The target is a MerR regulatory protein from Planctomycetia, or possibly one domain of it. Its binding site combines a largely helical surface, carrying aromatic and positively charged side chains, with a short neighboring strand. The binder is a nanobody.

Target sequence: MTELQNIEERLARIEDVLQSLQLPKKEKYFYSTAEVAERLGLSQWYVRRLCALGEIKAEKHPENGRFLIPAKEVQRIESRRDALK

Starting nanobody: EVQLVESGGGLVQPGGSLRLSCAASGFTISTYGMAWFRQAPGKEREFVAESGGDGRTFYGASVVGRFTMSRDDSKNTVYLQMNSLRAEDTAVYYCAAQSENSETDEFDYWGQGTLVTVSS

Co-folded model of the target and the binder:
Amino acid sequence: MTELQNIEERLARIEDVLQSLQLPKKEKYFYSTAEVAERLGLSQWYVRRLCALGEIKAEKHPENGRFLIPAKEVQRIESRRDALK
Amino acid sequence: EVQLVESGGGLVQPGGSLRLSCAASGFTISTYGMAWFRQAPGKEREFVAESGGDGRTFYGASVVGRFTMSRDDSKNTVYLQMNSLRAEDTAVYYCAAQSENSETDEFDYWGQGTLVTVSS
């Protein structure tokens, strides 16, 4: 009884450590313009232009001004890929 | 040293045409996004046109259909053909360049500008 609880707690802790070692969630919260360009087969310049024009909804990093494209926006763009070509 | 030098500005009547040039030195425009901006007195700088190395060109809503931007990579020069000019096109026109790998919307290099005046 107590020994079984101890084992279960150890397994849960090991699972937490293993999950943190696999830490990269399968999808990022934000993508760079370079990453979106590579993913969509577009030039980075074009993706950045679309961000600047508001056609891609992006945030700017507060310290360096880089565009940060939310994962949800990347999903939207992928579902409407032909409209960007 | 990097330089962007605009030329071709001047006085023109409404409905007229003018062609601006921007000669680049110190870098090769083929790997840069090249753009035209303009600024009228007392106003914020306004986007006019931008051309990337991928062959795409974008225009500001106020100039689309009247202005044409082109690049000549062999002369390291970009152009802005301005047709059907209006008084509201009066401004200092600036050439700007941004590396195609930039992660921001900031331009790395700016020219000094060339004045275009549209007046009767």
């Amino acid at each position: 009884m107590t020994e079984l609880q101890n084992i279960e707690e150890r397994l849960a802790r090991i699972e937490d450590v293993l999950q943190s070692l696999q830490l990269p969630k399968k999808e990022k919260y934000f993508y760079s313009t370079a990453e979106v360009a590579e993913r969509l087969g577009l030039s980075q310049w074009y993706v950045r232009r679309l961000c600047a024009l508001g056609e891609i909804k992006a945030e700017k990093h507060p310290e360096n001004g880089r565009f940060l494209i939310p994962a949800k926006e990347v999903q939207r763009i992928e579902s409407r890929r032909d409209a960007l070509k | 040293e990097v330089q962007l030098v605009e030329s071709g500005g001047g006085l023109v009547q409404p409905g007229g045409s003018l062609r601006l040039s921007c000669a680049a030195s110190g870098f090769t425009i083929s790997t840069y996004g090249m753009a035209w901006f303009r600024q009228a007195p007392g106003k914020e700088r306004e986007f006019v046109a931008e051309s990337g190395g991928d062959g795409r060109t974008f225009y500001g809503a106020s100039v689309v259909g009247r202005f044409t931007m082109s690049r000549d990579d062999s002369k390291n020069t970009v152009y802005l053909q301005m047709n059907s000019l209006r008084a509201e096109d009066t401004a200092v026109y600036y050439c700007a360049a941004q590396s195609e790998n930039s992660e921001t919307d900031e331009f790395d290099y700016w020219g000094q500008g060339t004045l275009v005046t549209v007046s009767s």

All structures here are models, and calculation rather than experiment decides whether a change strengthens, weakens or maintains binding. Residues are numbered sequentially along each chain, without an antibody numbering scheme.

At the start, which is the first working design, the nanobody's CDR2 loop gathers around target Trp45 and Tyr46, while CDR3 runs past target Gln44 and Arg48 to the strand bearing Arg66 and Phe67.

Problem: What happens with phenylalanine in place of Gly33, in the nanobody's CDR1?

Solution: Predicted affinity is lower. Gly33 only grazes target Trp45, and with phenylalanine the complex cannot be modelled reliably. There may be too little room for a large ring here.

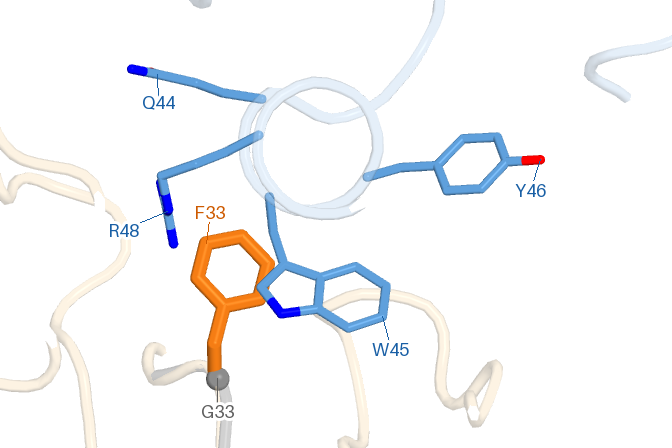
Phenylalanine (orange) in place of Gly33 (gray), overlaid on the earlier pose near target Trp45 and Arg48 (blue). In every panel, a dashed line is a polar contact in that particular model; the text counts only contacts that most of the models share.

Problem: How does the nanobody fare with aspartate in place of Asn101, in CDR3?

Solution: The substitution is predicted to be tolerated, with no clear gain, so Asn101 stays. Both residues hydrogen bond to target Gln44 through the backbone, which probably explains why the side chain matters little.

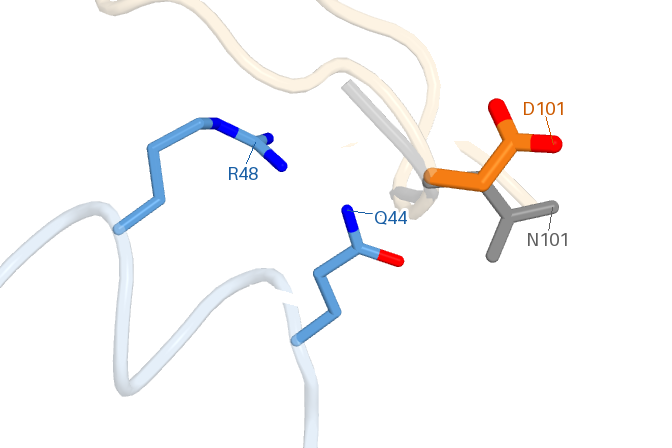
Aspartate in place of Asn101 near target Gln44 and Arg48, with the old binder overlaid on the new pose.

Problem: What about threonine in place of Ser51, in CDR2?

Solution: Predicted affinity is about the same, and the working design keeps serine. Either residue makes only glancing contact with target Trp45, so the extra methyl group seems to find little to do.

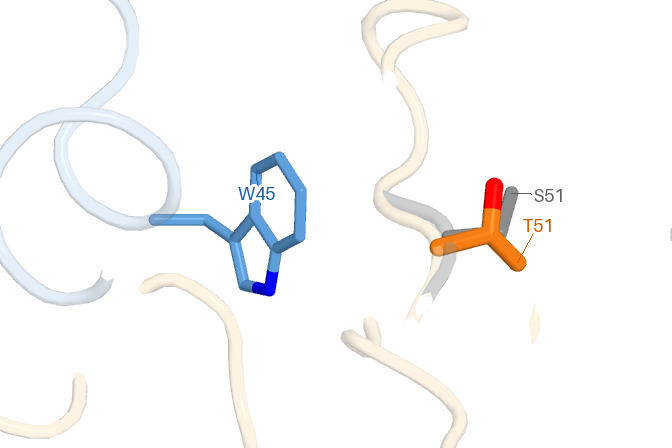
Threonine in place of Ser51, beside target Trp45.

Problem: What follows from alanine in place of Asp54, also in CDR2?

Solution: This variant is disfavored by the calculation. Asp54 hydrogen bonds to target Ser43 and rests against both Ser43 and Trp45. Alanine's methyl group cannot form that bond, a plausible reason why no dependable binding arrangement emerges.

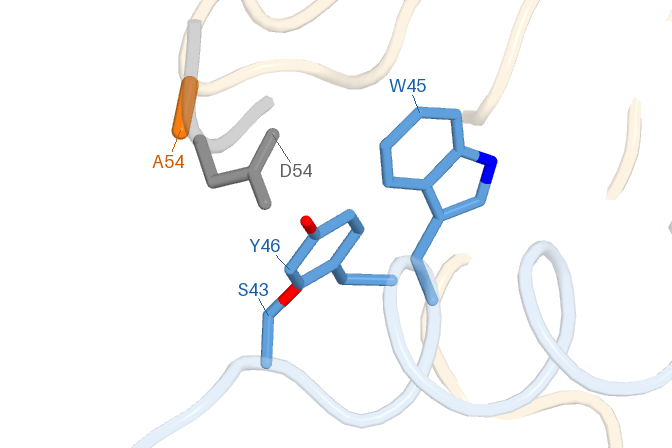
Alanine in place of Asp54, near target Ser43, Trp45 and Tyr46.

Problem: What is the effect of proline in place of Phe58, in CDR2?

Solution: Predicted affinity is much higher, and the variant becomes the working design. Phe58 lies against target Trp45, Tyr46, Arg49 and Leu53. Proline keeps the first three, while the nanobody's framework residue Phe47 takes over Leu53.

Elsewhere in the binder, Glu50 gains a salt bridge with target Arg48, and Asp54 gains a hydrogen bond to Trp45. Glu50 loses its own hydrogen bond to Trp45, and Ser99 and Glu100 lose backbone bonds to Arg48. The compact ring may let the whole nanobody settle more snugly against the helix.

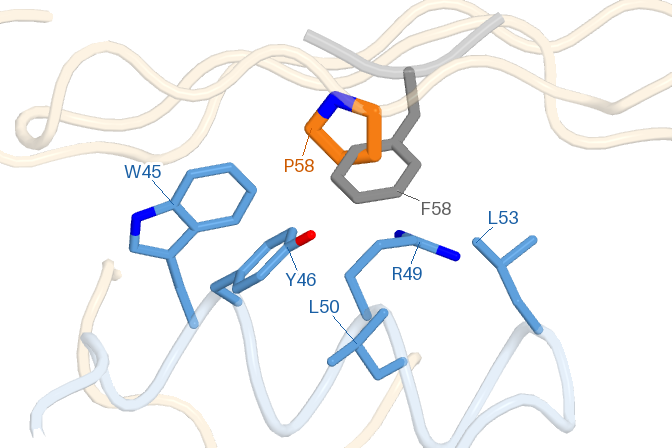
Proline in place of Phe58, with target Trp45, Tyr46, Arg49 and Leu53.

Problem: What does the calculation make of tyrosine in place of Asp105, in CDR3?

Solution: It strongly disfavors the variant. In the working design, Asp105 forms salt bridges with target Arg48 and Arg49 and touches Ala52 and Phe67. Tyrosine yields no trustworthy model of the complex, probably because it removes the charge that suits both arginines while adding bulk.

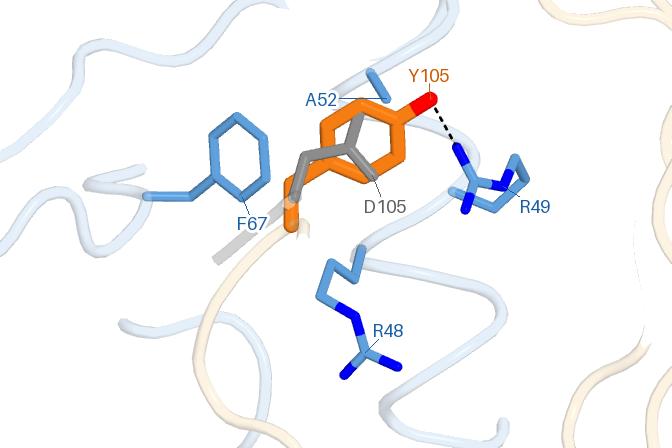
Tyrosine in place of Asp105, near target Arg48, Arg49, Ala52 and Phe67.

Problem: Where does leucine in place of Arg56, in CDR2, leave the design?

Solution: It is expected to reduce affinity sharply. Arg56 lies against target Trp45 and Tyr46, whereas the leucine variant has no convincing placement. Arginine's long chain and flat, charged tip can suit aromatic rings, and a short, branched side chain may be unable to imitate them.

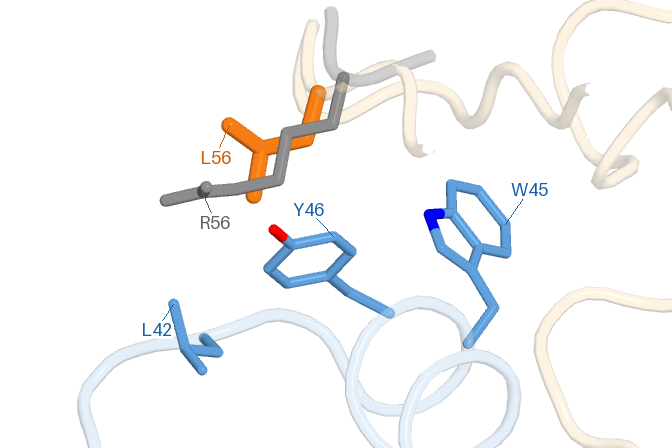
Leucine in place of Arg56, beside target Leu42, Trp45 and Tyr46.

Problem: How does arginine in place of Pro58 compare?

Solution: Predicted affinity is far lower. Proline nestles against target Trp45, Tyr46 and Arg49, but with arginine the nanobody's position becomes uncertain. A long side chain could undo the close fit, and its positive charge could repel Arg49.

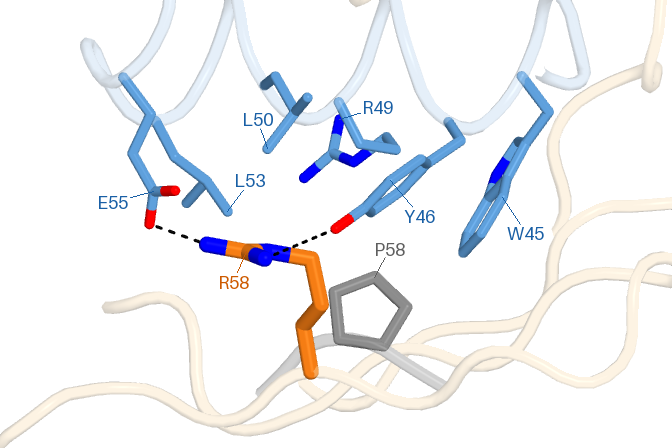
Arginine in place of Pro58, near target Trp45, Tyr46, Arg49 and Leu53.

Problem: What happens with asparagine in place of Asp54?

Solution: The substitution is predicted to be damaging. Asparagine keeps the hydrogen bond to target Ser43 and still touches Ser43 and Trp45, but loses the hydrogen bond to Trp45. New contacts between binder Glu100 and Trp45, including a backbone hydrogen bond, apparently do not compensate. Together with the alanine result, this suggests that the charged carboxylate matters here.

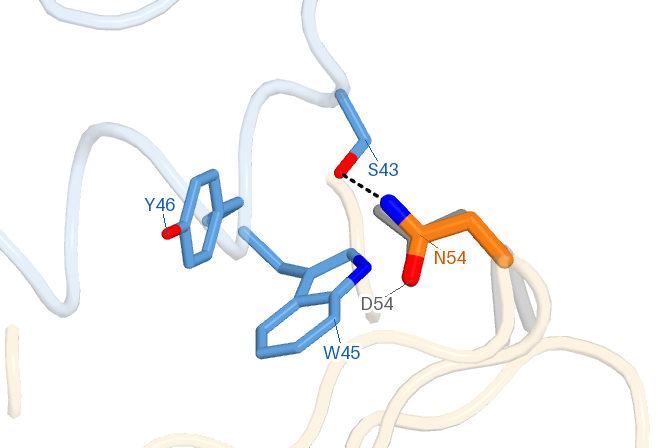
Asparagine in place of Asp54, with target Ser43, Trp45 and Tyr46.

Problem: What is the combined effect of phenylalanine in place of Pro58, leucine in place of Glu100 and methionine in place of Ser102?

Solution: The calculation heavily disfavors this variant. Beforehand, Pro58 sits against target Trp45, Tyr46 and Arg49, while in CDR3 Glu100 skims Trp45 and Ser102 skims Gln44 and Arg48. Afterward there is no reliable complex to inspect. Undoing the favored proline probably contributes, but the three effects cannot be separated.

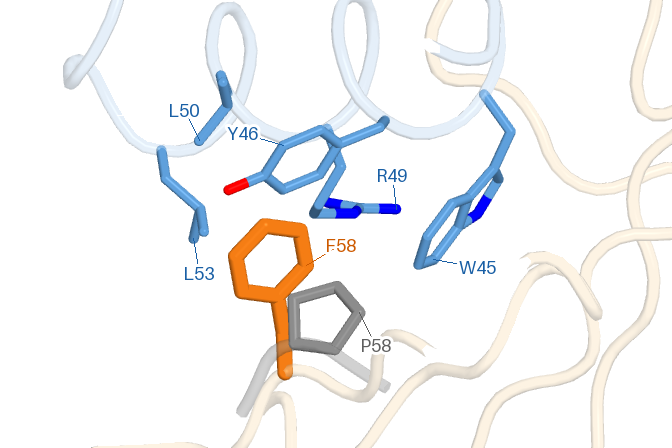
Phenylalanine in place of Pro58, one of three substitutions, near target Trp45, Tyr46 and Arg49.

Problem: What comes of tyrosine in place of Gly52, in CDR2?

Solution: A large drop in affinity is predicted. Gly52 just brushes target Trp45, and the tyrosine variant cannot be placed with confidence. The ring may crowd Trp45, or the loop may need a backbone shape that glycine adopts more easily.

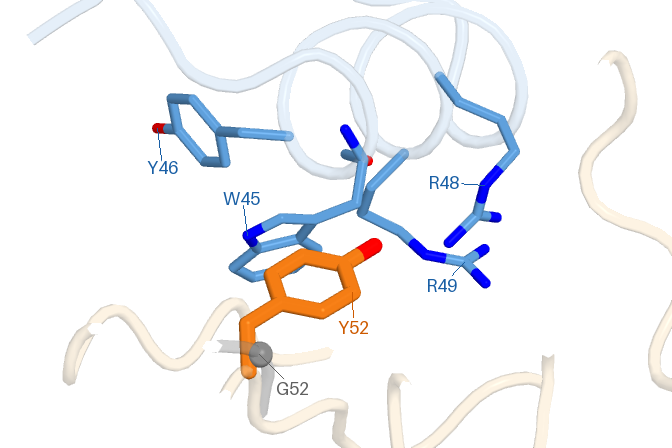
Tyrosine in place of Gly52, overlaid on the earlier pose near target Trp45, Tyr46, Arg48 and Arg49.

Problem: How does the design respond to leucine in place of Phe107, in CDR3?

Solution: The change is predicted to be severely damaging. Phe107 has only marginal contact with target Arg48 and Arg49, yet leucine leaves the binding arrangement unresolved. Those contacts do not explain so large a loss, though the ring might support the shape of CDR3.

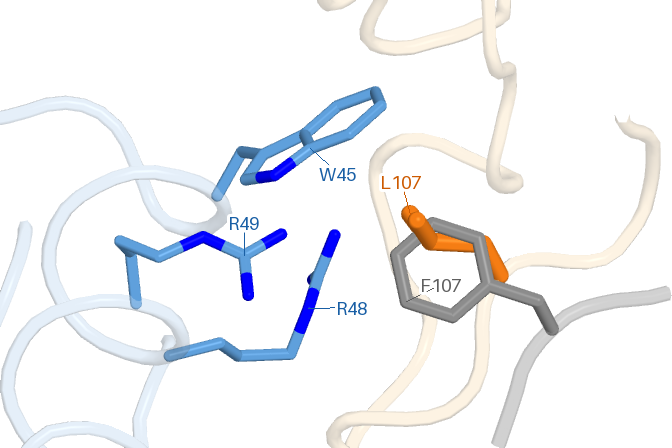
Leucine in place of Phe107, near target Trp45, Arg48 and Arg49.

Problem: And leucine in place of Gln98, in the same loop?

Solution: This is expected to enhance affinity, and Leu98 joins Pro58 in the working design. Glutamine hydrogen bonds to target Arg48, whereas leucine leans against it. Arginine has a hydrocarbon stem as well as a charged tip. With binder Glu50 and Asp105 already pairing with that charge, a nonpolar neighbor may be worth more than another polar one.

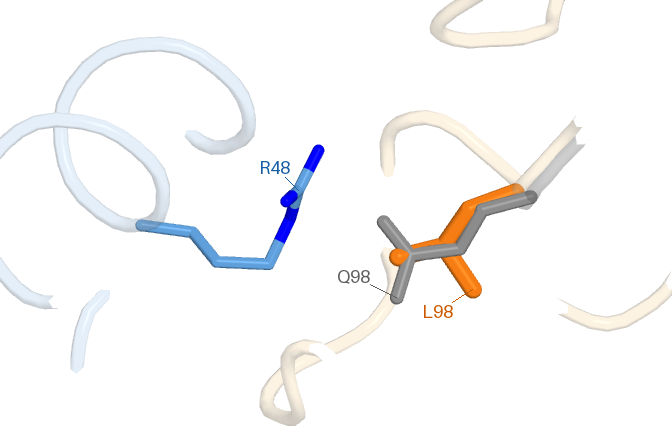
Leucine in place of Gln98, beside target Arg48.

Problem: What results from methionine in place of Glu100?

Solution: Predicted affinity falls steeply. Glu100 only lightly touches target Gln44 and Trp45, and methionine gives no credible model of the complex. Such sparse contacts leave the cause unclear.

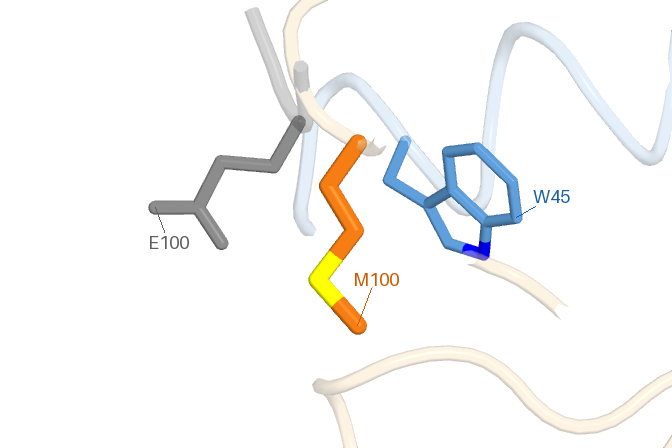
Methionine in place of Glu100, beside target Trp45.

Problem: What happens with serine in place of Thr31, alanine in place of Gly33 and leucine in place of Glu100, all together?

Solution: The combination is predicted to be advantageous, and all three enter the working design. In CDR1, position 31 has no persistent target contact before or after, while Ala33 now grazes target Trp45 and Arg48, where glycine had no lasting contact. Leu100 rests against Trp45, which glutamate only skimmed.

Fuller nonpolar cover of Trp45 may help, but no single substitution can take the credit. Methionine at 100 is disfavored, as is the earlier combination containing Leu100, so shape and context probably count too.

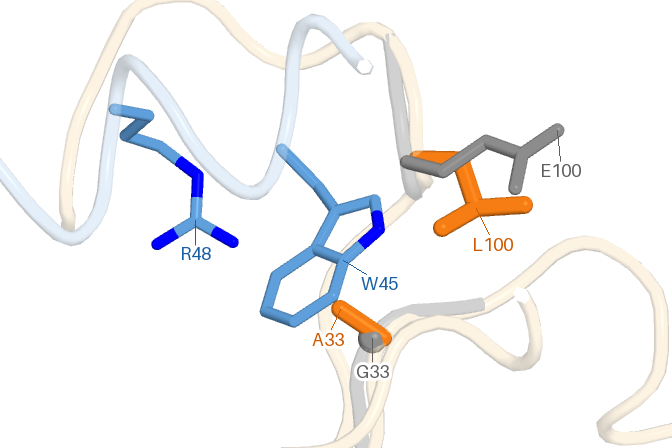
Leucine in place of Glu100 and alanine in place of Gly33, with target Trp45 and Arg48.

Problem: What is the joint effect of glutamate in place of Asp54, proline in place of Thr104 and glutamate in place of Asp105?

Solution: The variant is strongly disfavored by the calculation. Asp54 hydrogen bonds to target Ser43 and Trp45, Thr104 in CDR3 lies against target Gly65 and Arg66, and Asp105 pairs with Arg48 and Arg49. After the changes, the model is too uncertain to show contacts. Longer acids may overshoot their partners, or proline may distort the loop, but no one cause is isolated.

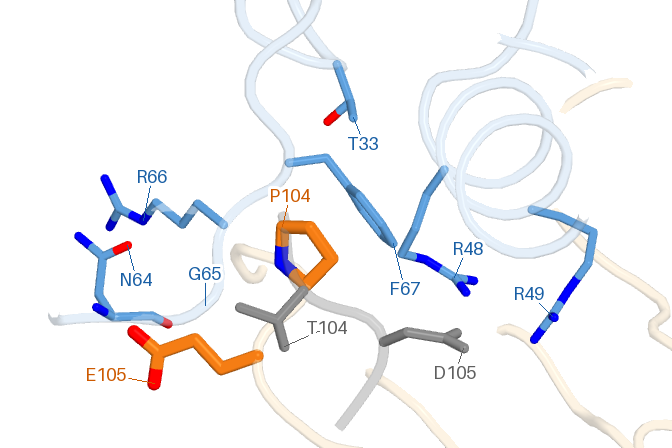
Proline in place of Thr104 and glutamate in place of Asp105, overlaid on the earlier pose near target Arg48, Arg49, Gly65 and Arg66.

The best design overall carries Ser31, Ala33, Pro58, Leu98 and Leu100. Its predicted affinity is far higher than that of the starting nanobody, and its interface is modelled with confidence.

Final nanobody: EVQLVESGGGLVQPGGSLRLSCAASGFTISSYAMAWFRQAPGKEREFVAESGGDGRTPYGASVVGRFTMSRDDSKNTVYLQMNSLRAEDTAVYYCAALSLNSETDEFDYWGQGTLVTVSS

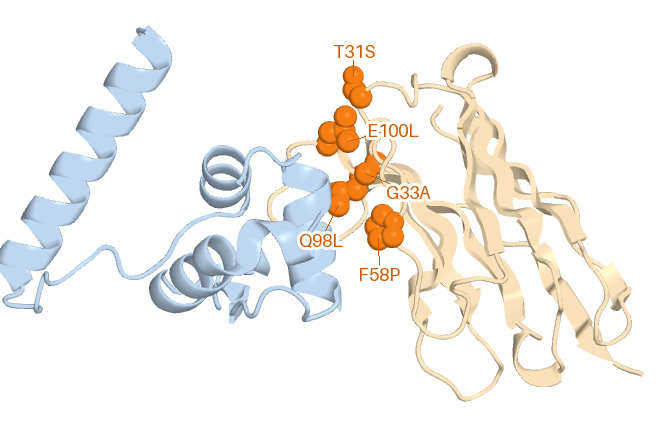
The final complex, with the target in pale blue, the binder in pale orange and the substituted side chains as orange spheres.

The predictions favor a binder that closely surrounds target Trp45, Tyr46, Arg48 and Arg49. On the nanobody, that means compact proline at 58 and arginine at 56 against the aromatic pair, aspartate at 54 for hydrogen bonds to Ser43 and Trp45, and leucine at 98 against Arg48. Leu100 adds cover on Trp45, though it is favored only alongside Ser31 and Ala33.

The acidic binder residues Glu50 and Asp105 pair with both arginines. Phe47 meets target Arg49 and Leu53, while Glu103 and Thr104 hold the target strand from Gly65 to Phe67, although none of these three, nor Glu50, is varied alone.

The calculations argue against large rings at binder positions 33 and 52, phenylalanine or arginine at 58, methionine at 100, and giving up Asp54, Arg56, Asp105 or Phe107. Overall, they favor modestly sized side chains fitted around Trp45, with negative charge kept beside the target's two arginines.